Q: The target is a DUF5615 domain-containing protein from Runella, with this sequence: MKFLLDENLPSYYSEVFCIDKNHEGFHVSDYGLTNTPDDVIRVFAQANGFTIVTFDLDFSRLAALNNEAKPSVLTFRTSKMSKTFLKSFVENHLSELLPYLETGATVTVDDRKIRIKQLPF

The starting minibinder is: QRLKIIIDDDPENLRLARRIIRFLRKHRNSKSPMFSELWDLFMFGELREAARLLEIAKREFAQ

A model of the two together, with the target as the first chain:
Amino acid sequence: MKFLLDENLPSYYSEVFCIDKNHEGFHVSDYGLTNTPDDVIRVFAQANGFTIVTFDLDFSRLAALNNEAKPSVLTFRTSKMSKTFLKSFVENHLSELLPYLETGATVTVDDRKIRIKQLPF
Amino acid sequence: QRLKIIIDDDPENLRLARRIIRFLRKHRNSKSPMFSELWDLFMFGELREAARLLEIAKREFAQ
Repeated sequence: MKFLLDENLPSYYSEVFCIDKNHEGFHVSDYGLTNTPDDVIRVFAQANGFTIVTFDLDFSRLAALNNEAKPSVLTFRTSKMSKTFLKSFVENHLSELLPYLETGATVTVDDRKIRIKQLPF
Repeated sequence: QRLKIIIDDDPENLRLARRIIRFLRKHRNSKSPMFSELWDLFMFGELREAARLLEIAKREFAQ
């Protein structure tokens, strides 16, 4: 699965997804998409088969408003966000999330829980 | 550190989702901060507050 990190995340965090042989991580800066409207990024992610990784709910709202199953969106609203935390999250949870992200979902992560909502709404 | 996973597939929650989305689409040109708050409440599972805020928003934008 391909993951696209938005500009709110450090670009080098994308390598956390590259450690798994079945997954790849990218940052919006890899495609010249910094300072780009979120809807343009959403369309790009959809066309290229990305799951969006972000700190805010704007992409999940755009997915809902467009009534589409893709792109899937993974939103972190945790008190900590480090490369170590993200690596631990991927190791512990990504395999369980993959079926939902493959078919289309919004996933929100806070300090206590992961909430999965299937797309389209 | 394993987090609890919640599959949010309750039919009542899905009906509320569709009501919120329909309202947001109808008013997609609005920049009211109420719309971001409504979406945040829904996405974090605060469904009673989201439903209450939706009814307030409907009255405010019905005029």

A: All structures and binding effects here are computed, and only experiments could confirm them.

Q: Binder Arg2, in the opening loop, hydrogen-bonds to the backbone of target Asn92 and rests against His93. What does Arg2Pro do?

A: It is predicted to be neutral, so the starting design remains the reference, the best so far. Proline only grazes target His93, which suggests that the arginine's contacts contribute little.

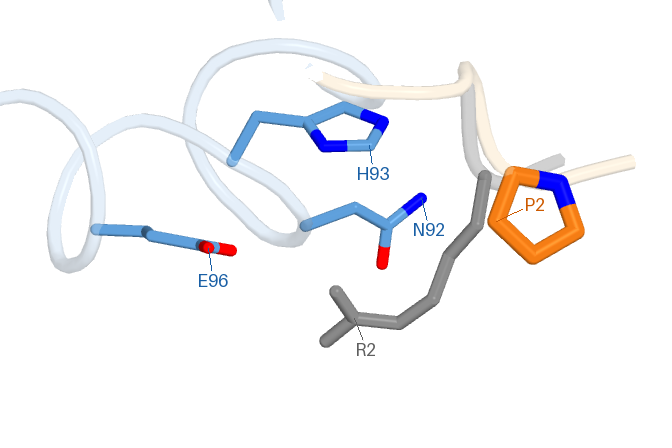
Arg2Pro near target Asn92, His93 and Glu96, with the old side chain gray, the new one orange and target residues blue. The close-ups each come from a single predicted structure, whose polar contacts are dashed; the discussion ignores those that don't recur across predictions.

Q: Ile21, in the binder's first helix, sits against target Ala64 and Phe121. How does Ile21Leu fare?

A: It ranks lower. Leucine keeps target Phe121 but leaves Ala64, and binder Arg25 loses its hold on target Leu65. The two side chains are equally hydrophobic, so the different branching probably changes how the helix settles.

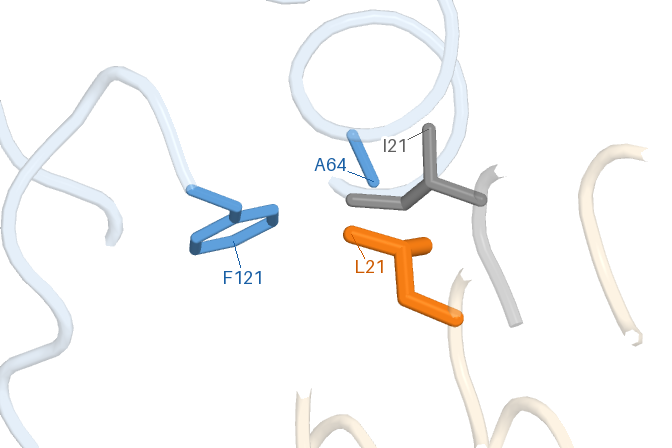
Ile21Leu with target Ala64 and Phe121.

Q: And Phe44Met? Phe44, in the binder's second helix, lies against target Leu57 and Arg77.

A: This mutation is predicted to strengthen binding, and the variant becomes the reference. Methionine keeps both partners and also reaches target Thr108 and Asp110. A flexible chain may follow this surface better than a rigid ring.

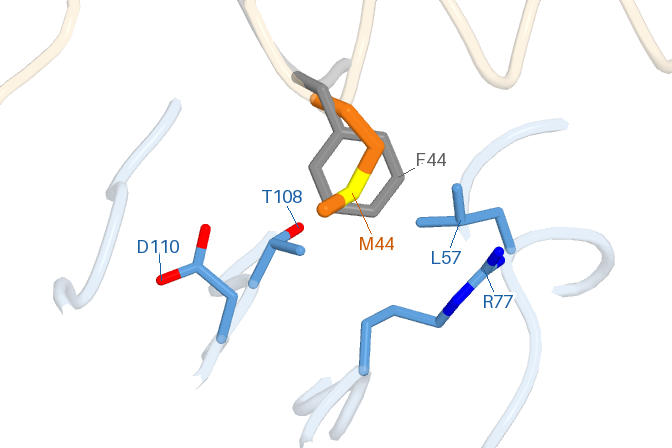
Phe44Met among target Leu57, Arg77, Thr108 and Asp110.

Q: What about Arg25Val+Phe35Met+Gly45Asn? Binder Arg25, in the first helix, hydrogen-bonds to the backbone of target Ala64 and Leu65 and leans on Leu65. Phe35 in the second helix and Gly45 in a loop only brush target Arg61 and Arg115, respectively.

A: The variant scores far below the reference. Val25 hardly reaches target Ala64 and Met35 has no steady partner, although Asn45 meets target Arg115 and hydrogen-bonds to Lys117. Losing the arginine's hydrogen bonds is a plausible cost, but the three effects cannot be separated.

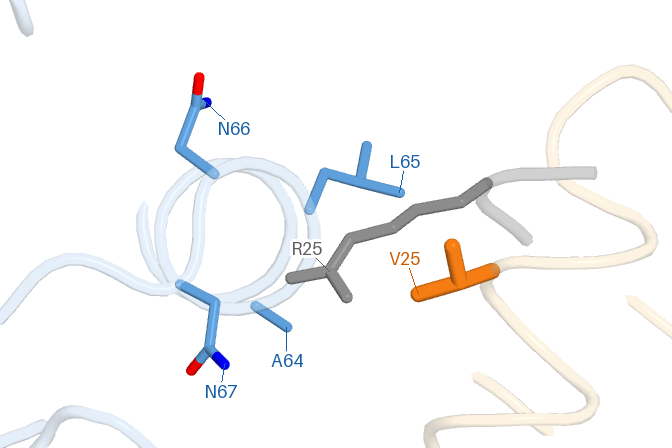
Arg25Val beside target Ala64, Leu65, Asn66 and Asn67.

Q: Ile5Val+Asp8Glu alters the binder's first strand. Ile5 touches target Glu96, Ile114 and Ile116, while Asp8 forms salt bridges with target Arg115 and Lys117 and pairs with the backbone of Ile116. What happens?

A: The pair is predicted to be neutral and is not kept. Val5 loses target Glu96 but holds both isoleucines, and Glu8 preserves the salt bridges and backbone pairing. Retaining a branched hydrophobe and a negative charge seems sufficient here.

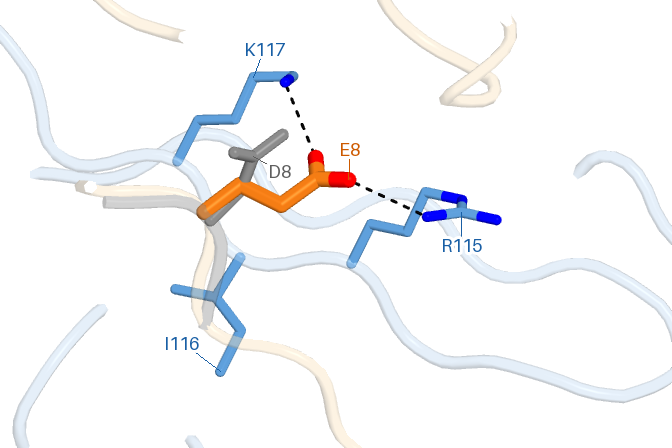
Asp8Glu with target Arg115, Ile116 and Lys117.

Q: How about Ile5Val+Ser36Asp? Ile5 has those same partners, and Ser36, in the binder's second helix, hydrogen-bonds to target Arg61.

A: It ranks about level with the reference, which stays. Val5 again keeps the target isoleucines, and Asp36 makes a salt bridge with target Arg61. That may bring no net gain because charged groups must shed water to pair.

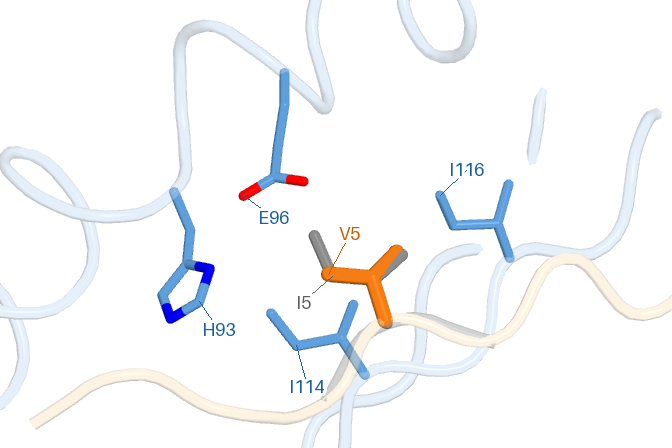
Ile5Val among target His93, Glu96, Ile114 and Ile116.

Q: Binder Leu3, just before the strand, nestles among target Phe89, Arg112, Lys113 and Ile114, and its backbone hydrogen-bonds to His93. Ile7, in the strand, touches target Tyr100. What comes of Leu3Pro+Ile7Pro?

A: It is predicted to weaken binding greatly. Pro3 retains only target Lys113 and Ile114, and Pro7 just skims Tyr100 and Ile116. Proline lacks a backbone NH and suits strands poorly, so both packing and strand geometry probably suffer.

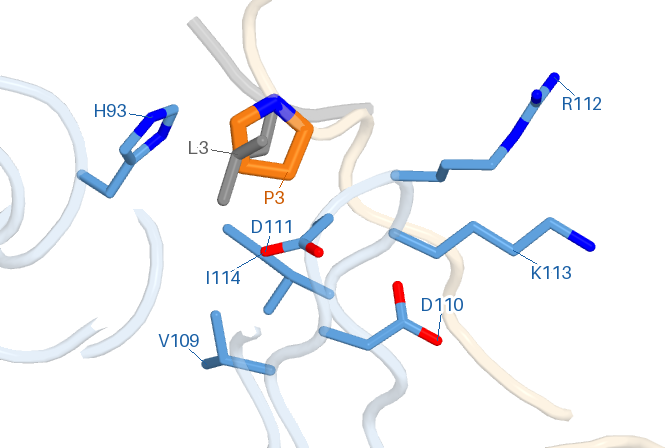
Leu3Pro near target His93 and the stretch from Val109 to Ile114.

Q: And Ile6Arg+Asp8Ser? Binder Ile6 lies against target Lys113 and Arg115 and pairs with the backbone of Ile114 and Ile116, while Asp8 bridges to target Arg115 and Lys117.

A: This variant ranks far lower. Arg6 keeps the backbone bonds but loses the side-chain packing, and Ser8 makes no salt bridges. Adding a positive charge and removing a negative one likely both clash with this basic target strand.

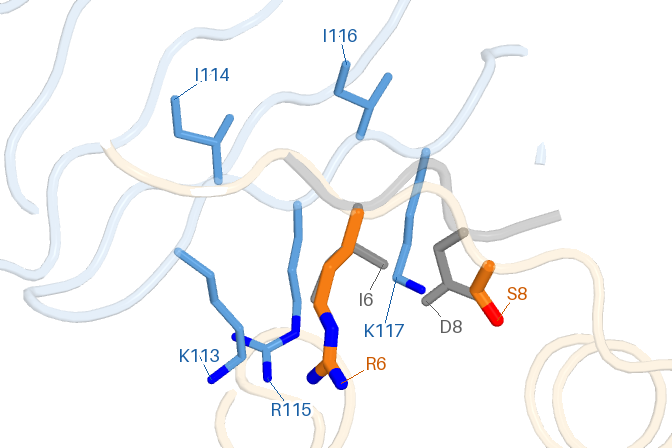
Ile6Arg and Asp8Ser along target Lys113 to Lys117.

Q: What does Leu3Phe+Ala17Glu do? Binder Leu3 occupies its site by target Phe89 and Ile114, and Ala17, in the first helix, is at the fringe of target Phe121.

A: It is expected to hurt. Phe3 reaches further, to target Phe85, Val109 and Asp111, and Glu17 forms salt bridges with target Arg115 and Lys117. However, Leu3's backbone bond to target His93 goes, as does binder Asp8's to target Ile116. The added contacts may come at the expense of strand alignment.

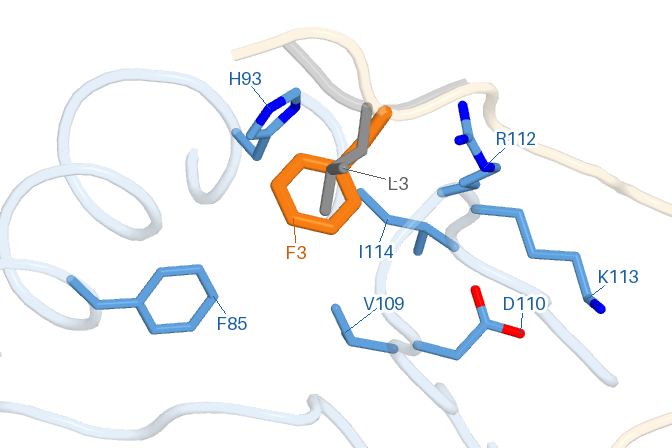
Leu3Phe near target Phe85, His93, Val109, Asp110, Arg112, Lys113 and Ile114.

Q: What about Ile21Leu now that the reference carries Met44? Binder Ile21 still meets target Ala64 and Phe121.

A: It is again predicted to be deleterious. Leucine holds only target Phe121, binder Arg25 loses its hydrogen bond to target Leu65, and binder Trp39 parts from target Ser60. The disturbance appears to spread to both helices.

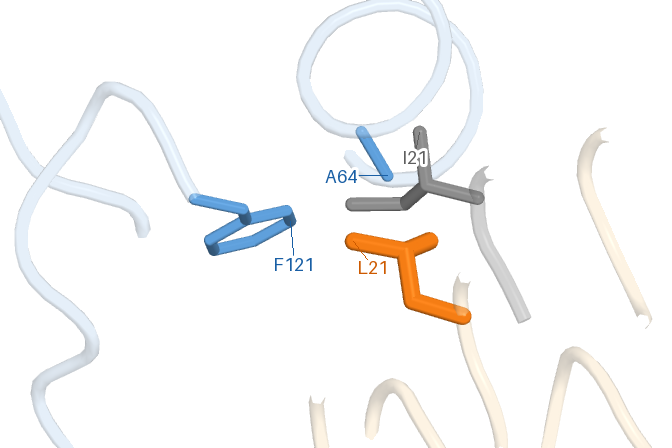
Ile21Leu in the Met44 background, with target Ala64 and Phe121.

Q: And Ala17Ile+Ile21Leu, where binder Ala17 grazes target Phe121 and Ile21 contacts both it and Ala64?

A: The variant scores below the reference. Ile17 reaches target Lys117 and Phe121, and this time Leu21 keeps Ala64, so losing that contact cannot be the whole explanation for leucine. Binder Trp39 and Ser36 lose their hydrogen bonds to target Ser60 and Arg61, again suggesting shifted helices.

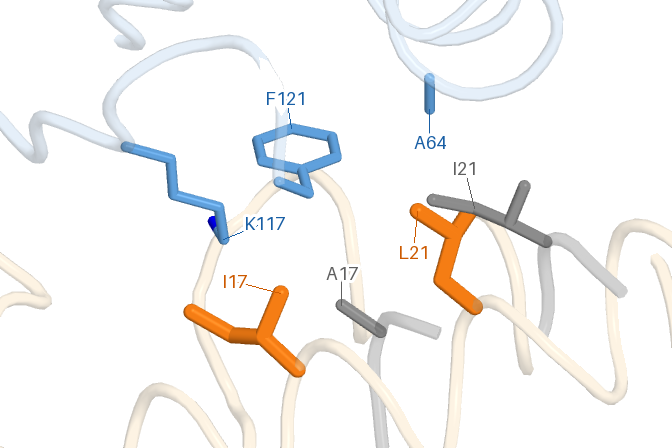
Ala17Ile and Ile21Leu with target Ala64, Lys117 and Phe121.

Q: Ile5Arg+Asp8Tyr replaces the binder residue that rests on target Glu96, Ile114 and Ile116 and the one that bridges to Arg115 and Lys117. What is the result?

A: It ranks far lower, and the complex cannot be modelled with confidence, so its contacts are unknown. Placing a charge against hydrophobic residues while removing the acid could plausibly undo the strand pairing.

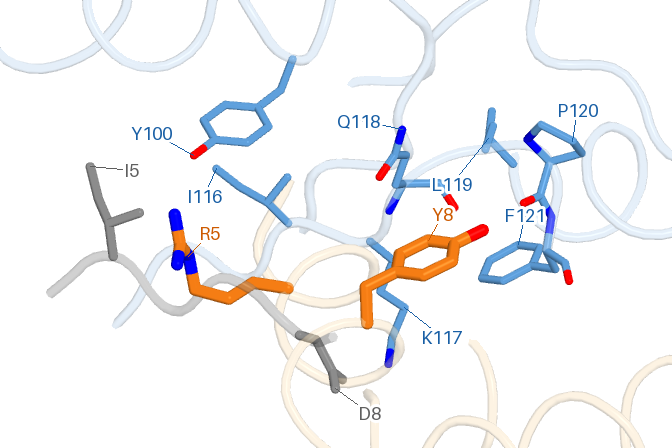
Ile5Arg and Asp8Tyr, laid onto the reference's pose, near target Tyr100 and Ile116 to Phe121.

Q: Binder Gln1 makes only glancing contact with target Asn92 and His93. Does Gln1Lys matter?

A: It is predicted to be neutral and is not carried forward. Lysine merely brushes the same target residues and Ser88, as might be expected of an exposed chain end.

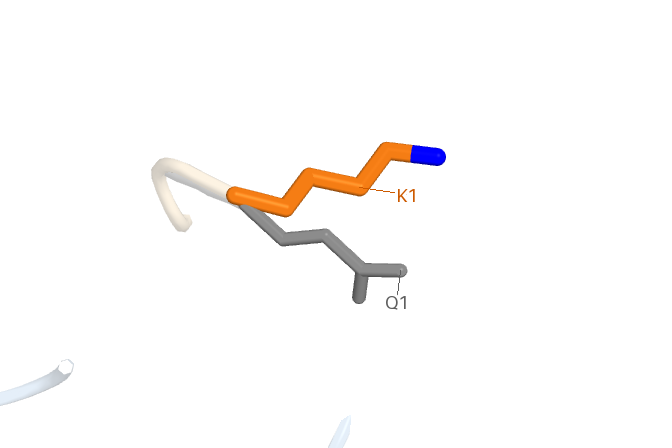
Gln1Lys, with no target residue close enough to be drawn.

Q: What about Arg25Met+Trp39Gln? Binder Arg25 bonds to the backbone of target Ala64 and Leu65. Trp39, in the second helix, covers target Ser60, Arg61, Ala64 and Phe121 and hydrogen-bonds to Ser60 and the Leu57 backbone.

A: It is predicted to be strongly deleterious. Met25 rests on target Leu65 without hydrogen bonds, and Gln39 touches only target Arg61. The loss of tryptophan's broad ring looks costly, though Arg25Met may share the blame.

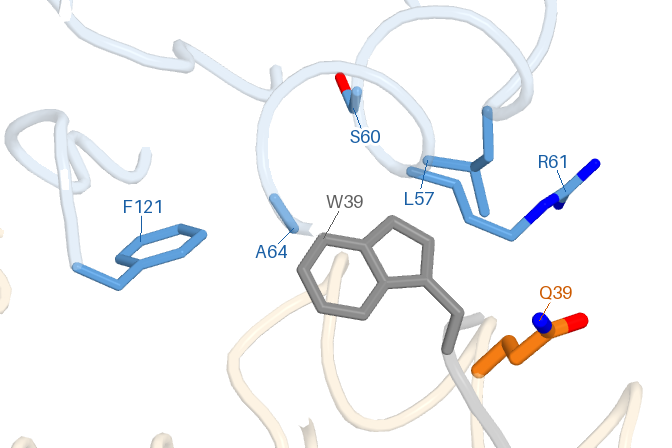
Trp39Gln among target Leu57, Ser60, Arg61, Ala64 and Phe121.

Q: How does Leu3Ser+Asp8Glu fare, given binder Leu3's packing around target Phe89 and Ile114 and Asp8's salt bridges to Arg115 and Lys117?

A: It scores far below the reference. Ser3 keeps only target Ile114, and Glu8 only the bridge to Arg115. Since Asp8Glu is tolerated alongside Ile5Val, the small polar serine is the likelier cause, leaving a partly hydrophobic site unfilled.

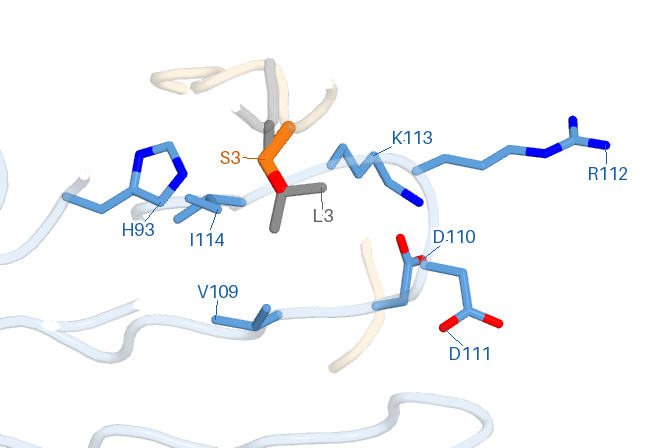
Leu3Ser near target His93 and Val109 to Ile114.

Q: And Gly45Ile, in the binder loop that brushes target Arg115?

A: It is expected to hurt. Isoleucine gains no real contact, while binder Trp39 loses target Ser60. The loop may need a backbone shape that glycine adopts easily, which would also fit the variant containing Gly45Asn.

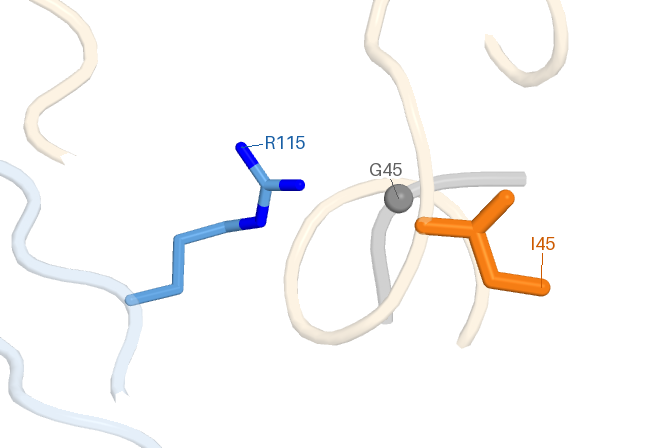
Gly45Ile beside target Arg115.

Q: What does Ile5Pro do to the binder strand, where Ile5 meets target Glu96, Ile114 and Ile116?

A: It is predicted to weaken binding sharply. Proline barely reaches target Glu96 and Ile114 and loses Ile116, and binder Leu3 slips off target Lys113. Unlike valine, it probably distorts the strand as well as removing packing.

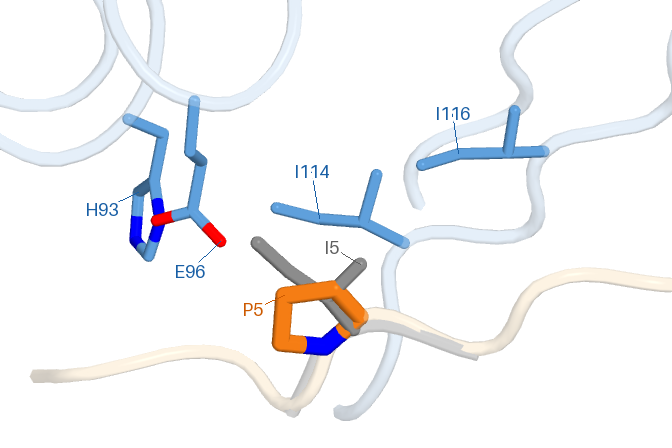
Ile5Pro among target His93, Glu96, Ile114 and Ile116.

Q: What about Arg2Pro+Ile5Val+Asn13Tyr? Binder Arg2 contacts target Asn92, Ile5 has its usual partners, and Asn13, in the first helix, has no steady one.

A: The variant ranks higher and becomes the reference. Pro2 grazes target His93, Val5 keeps Glu96, Ile114 and Ile116, and Tyr13 lies against target Lys117, whose long side chain suits an aromatic ring. Earlier neutral results with Pro2 and Val5 point toward the tyrosine, but no variant isolates it.

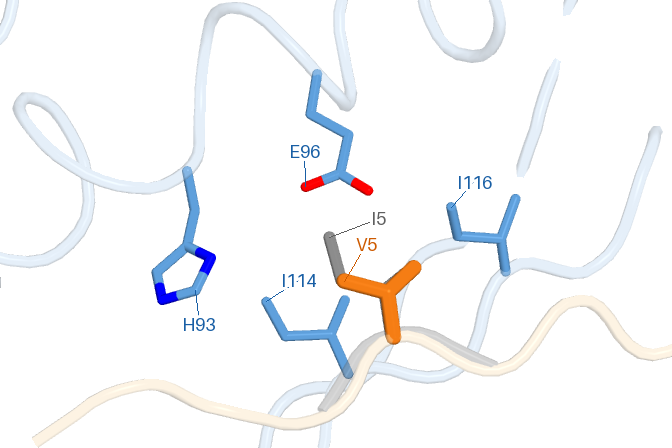
Ile5Val in the triple variant, with target His93, Glu96, Ile114 and Ile116.

Q: And Arg19Glu+Asp40Glu? Binder Arg19, in the first helix, makes no lasting target contact. Asp40, in the second, touches target Leu57 and forms a salt bridge with Arg77.

A: The pair is predicted to be beneficial and is kept. Glu19 stays out of contact and Glu40 has the same partners, so their own contacts do not explain the gain. Elsewhere, binder Phe42 adds a backbone hydrogen bond to target Lys117. A more negative binder may suit this basic surface.

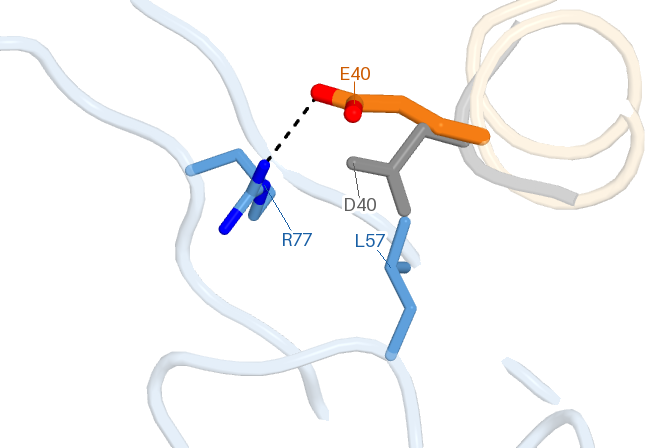
Asp40Glu with target Leu57 and Arg77.

Q: Which design is best overall?

A: That variant, which carries Arg2Pro+Ile5Val+Asn13Tyr+Arg19Glu+Asp40Glu+Phe44Met. It ranks far above the start, with a confidently predicted interface.

Its sequence is: QPLKVIIDDDPEYLRLAREIIRFLRKHRNSKSPMFSELWELFMMGELREAARLLEIAKREFAQ

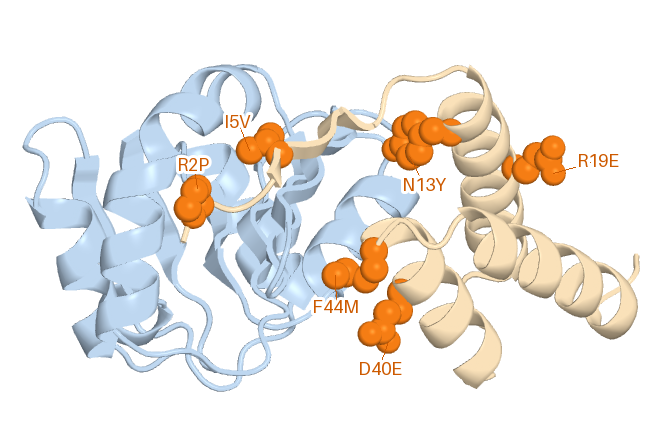
The final complex, with the target pale blue, the binder pale orange and the side chains changed from the start as orange spheres.

Q: What does this target want from a binder?

A: The predictions favor an unbroken strand whose backbone, at binder positions 4, 6 and 8, pairs with target Arg112, Ile114 and Ile116. They favor leucine at binder position 3, isoleucine or valine at 5, isoleucine at 6 and 7, and an acid at 8 facing target Arg115 and Lys117.

On the binder's helices, they favor Ile21 and Trp39 against target Ala64 and Phe121, Arg25 bonding to the target backbone at Ala64, and flexible Met44 near target Arg77 and Asp110. Tyr13, Glu19 and Glu40 are favored too, though only as parts of combinations. Binder positions 1 and 2 appear tolerant.

The predictions argue against proline or arginine at binder positions 5 to 7 where tried, a small residue at 3, leucine at 21, and replacing Gly45. Extra contacts seem to count for little when they disturb the strand pairing or the seating of Trp39.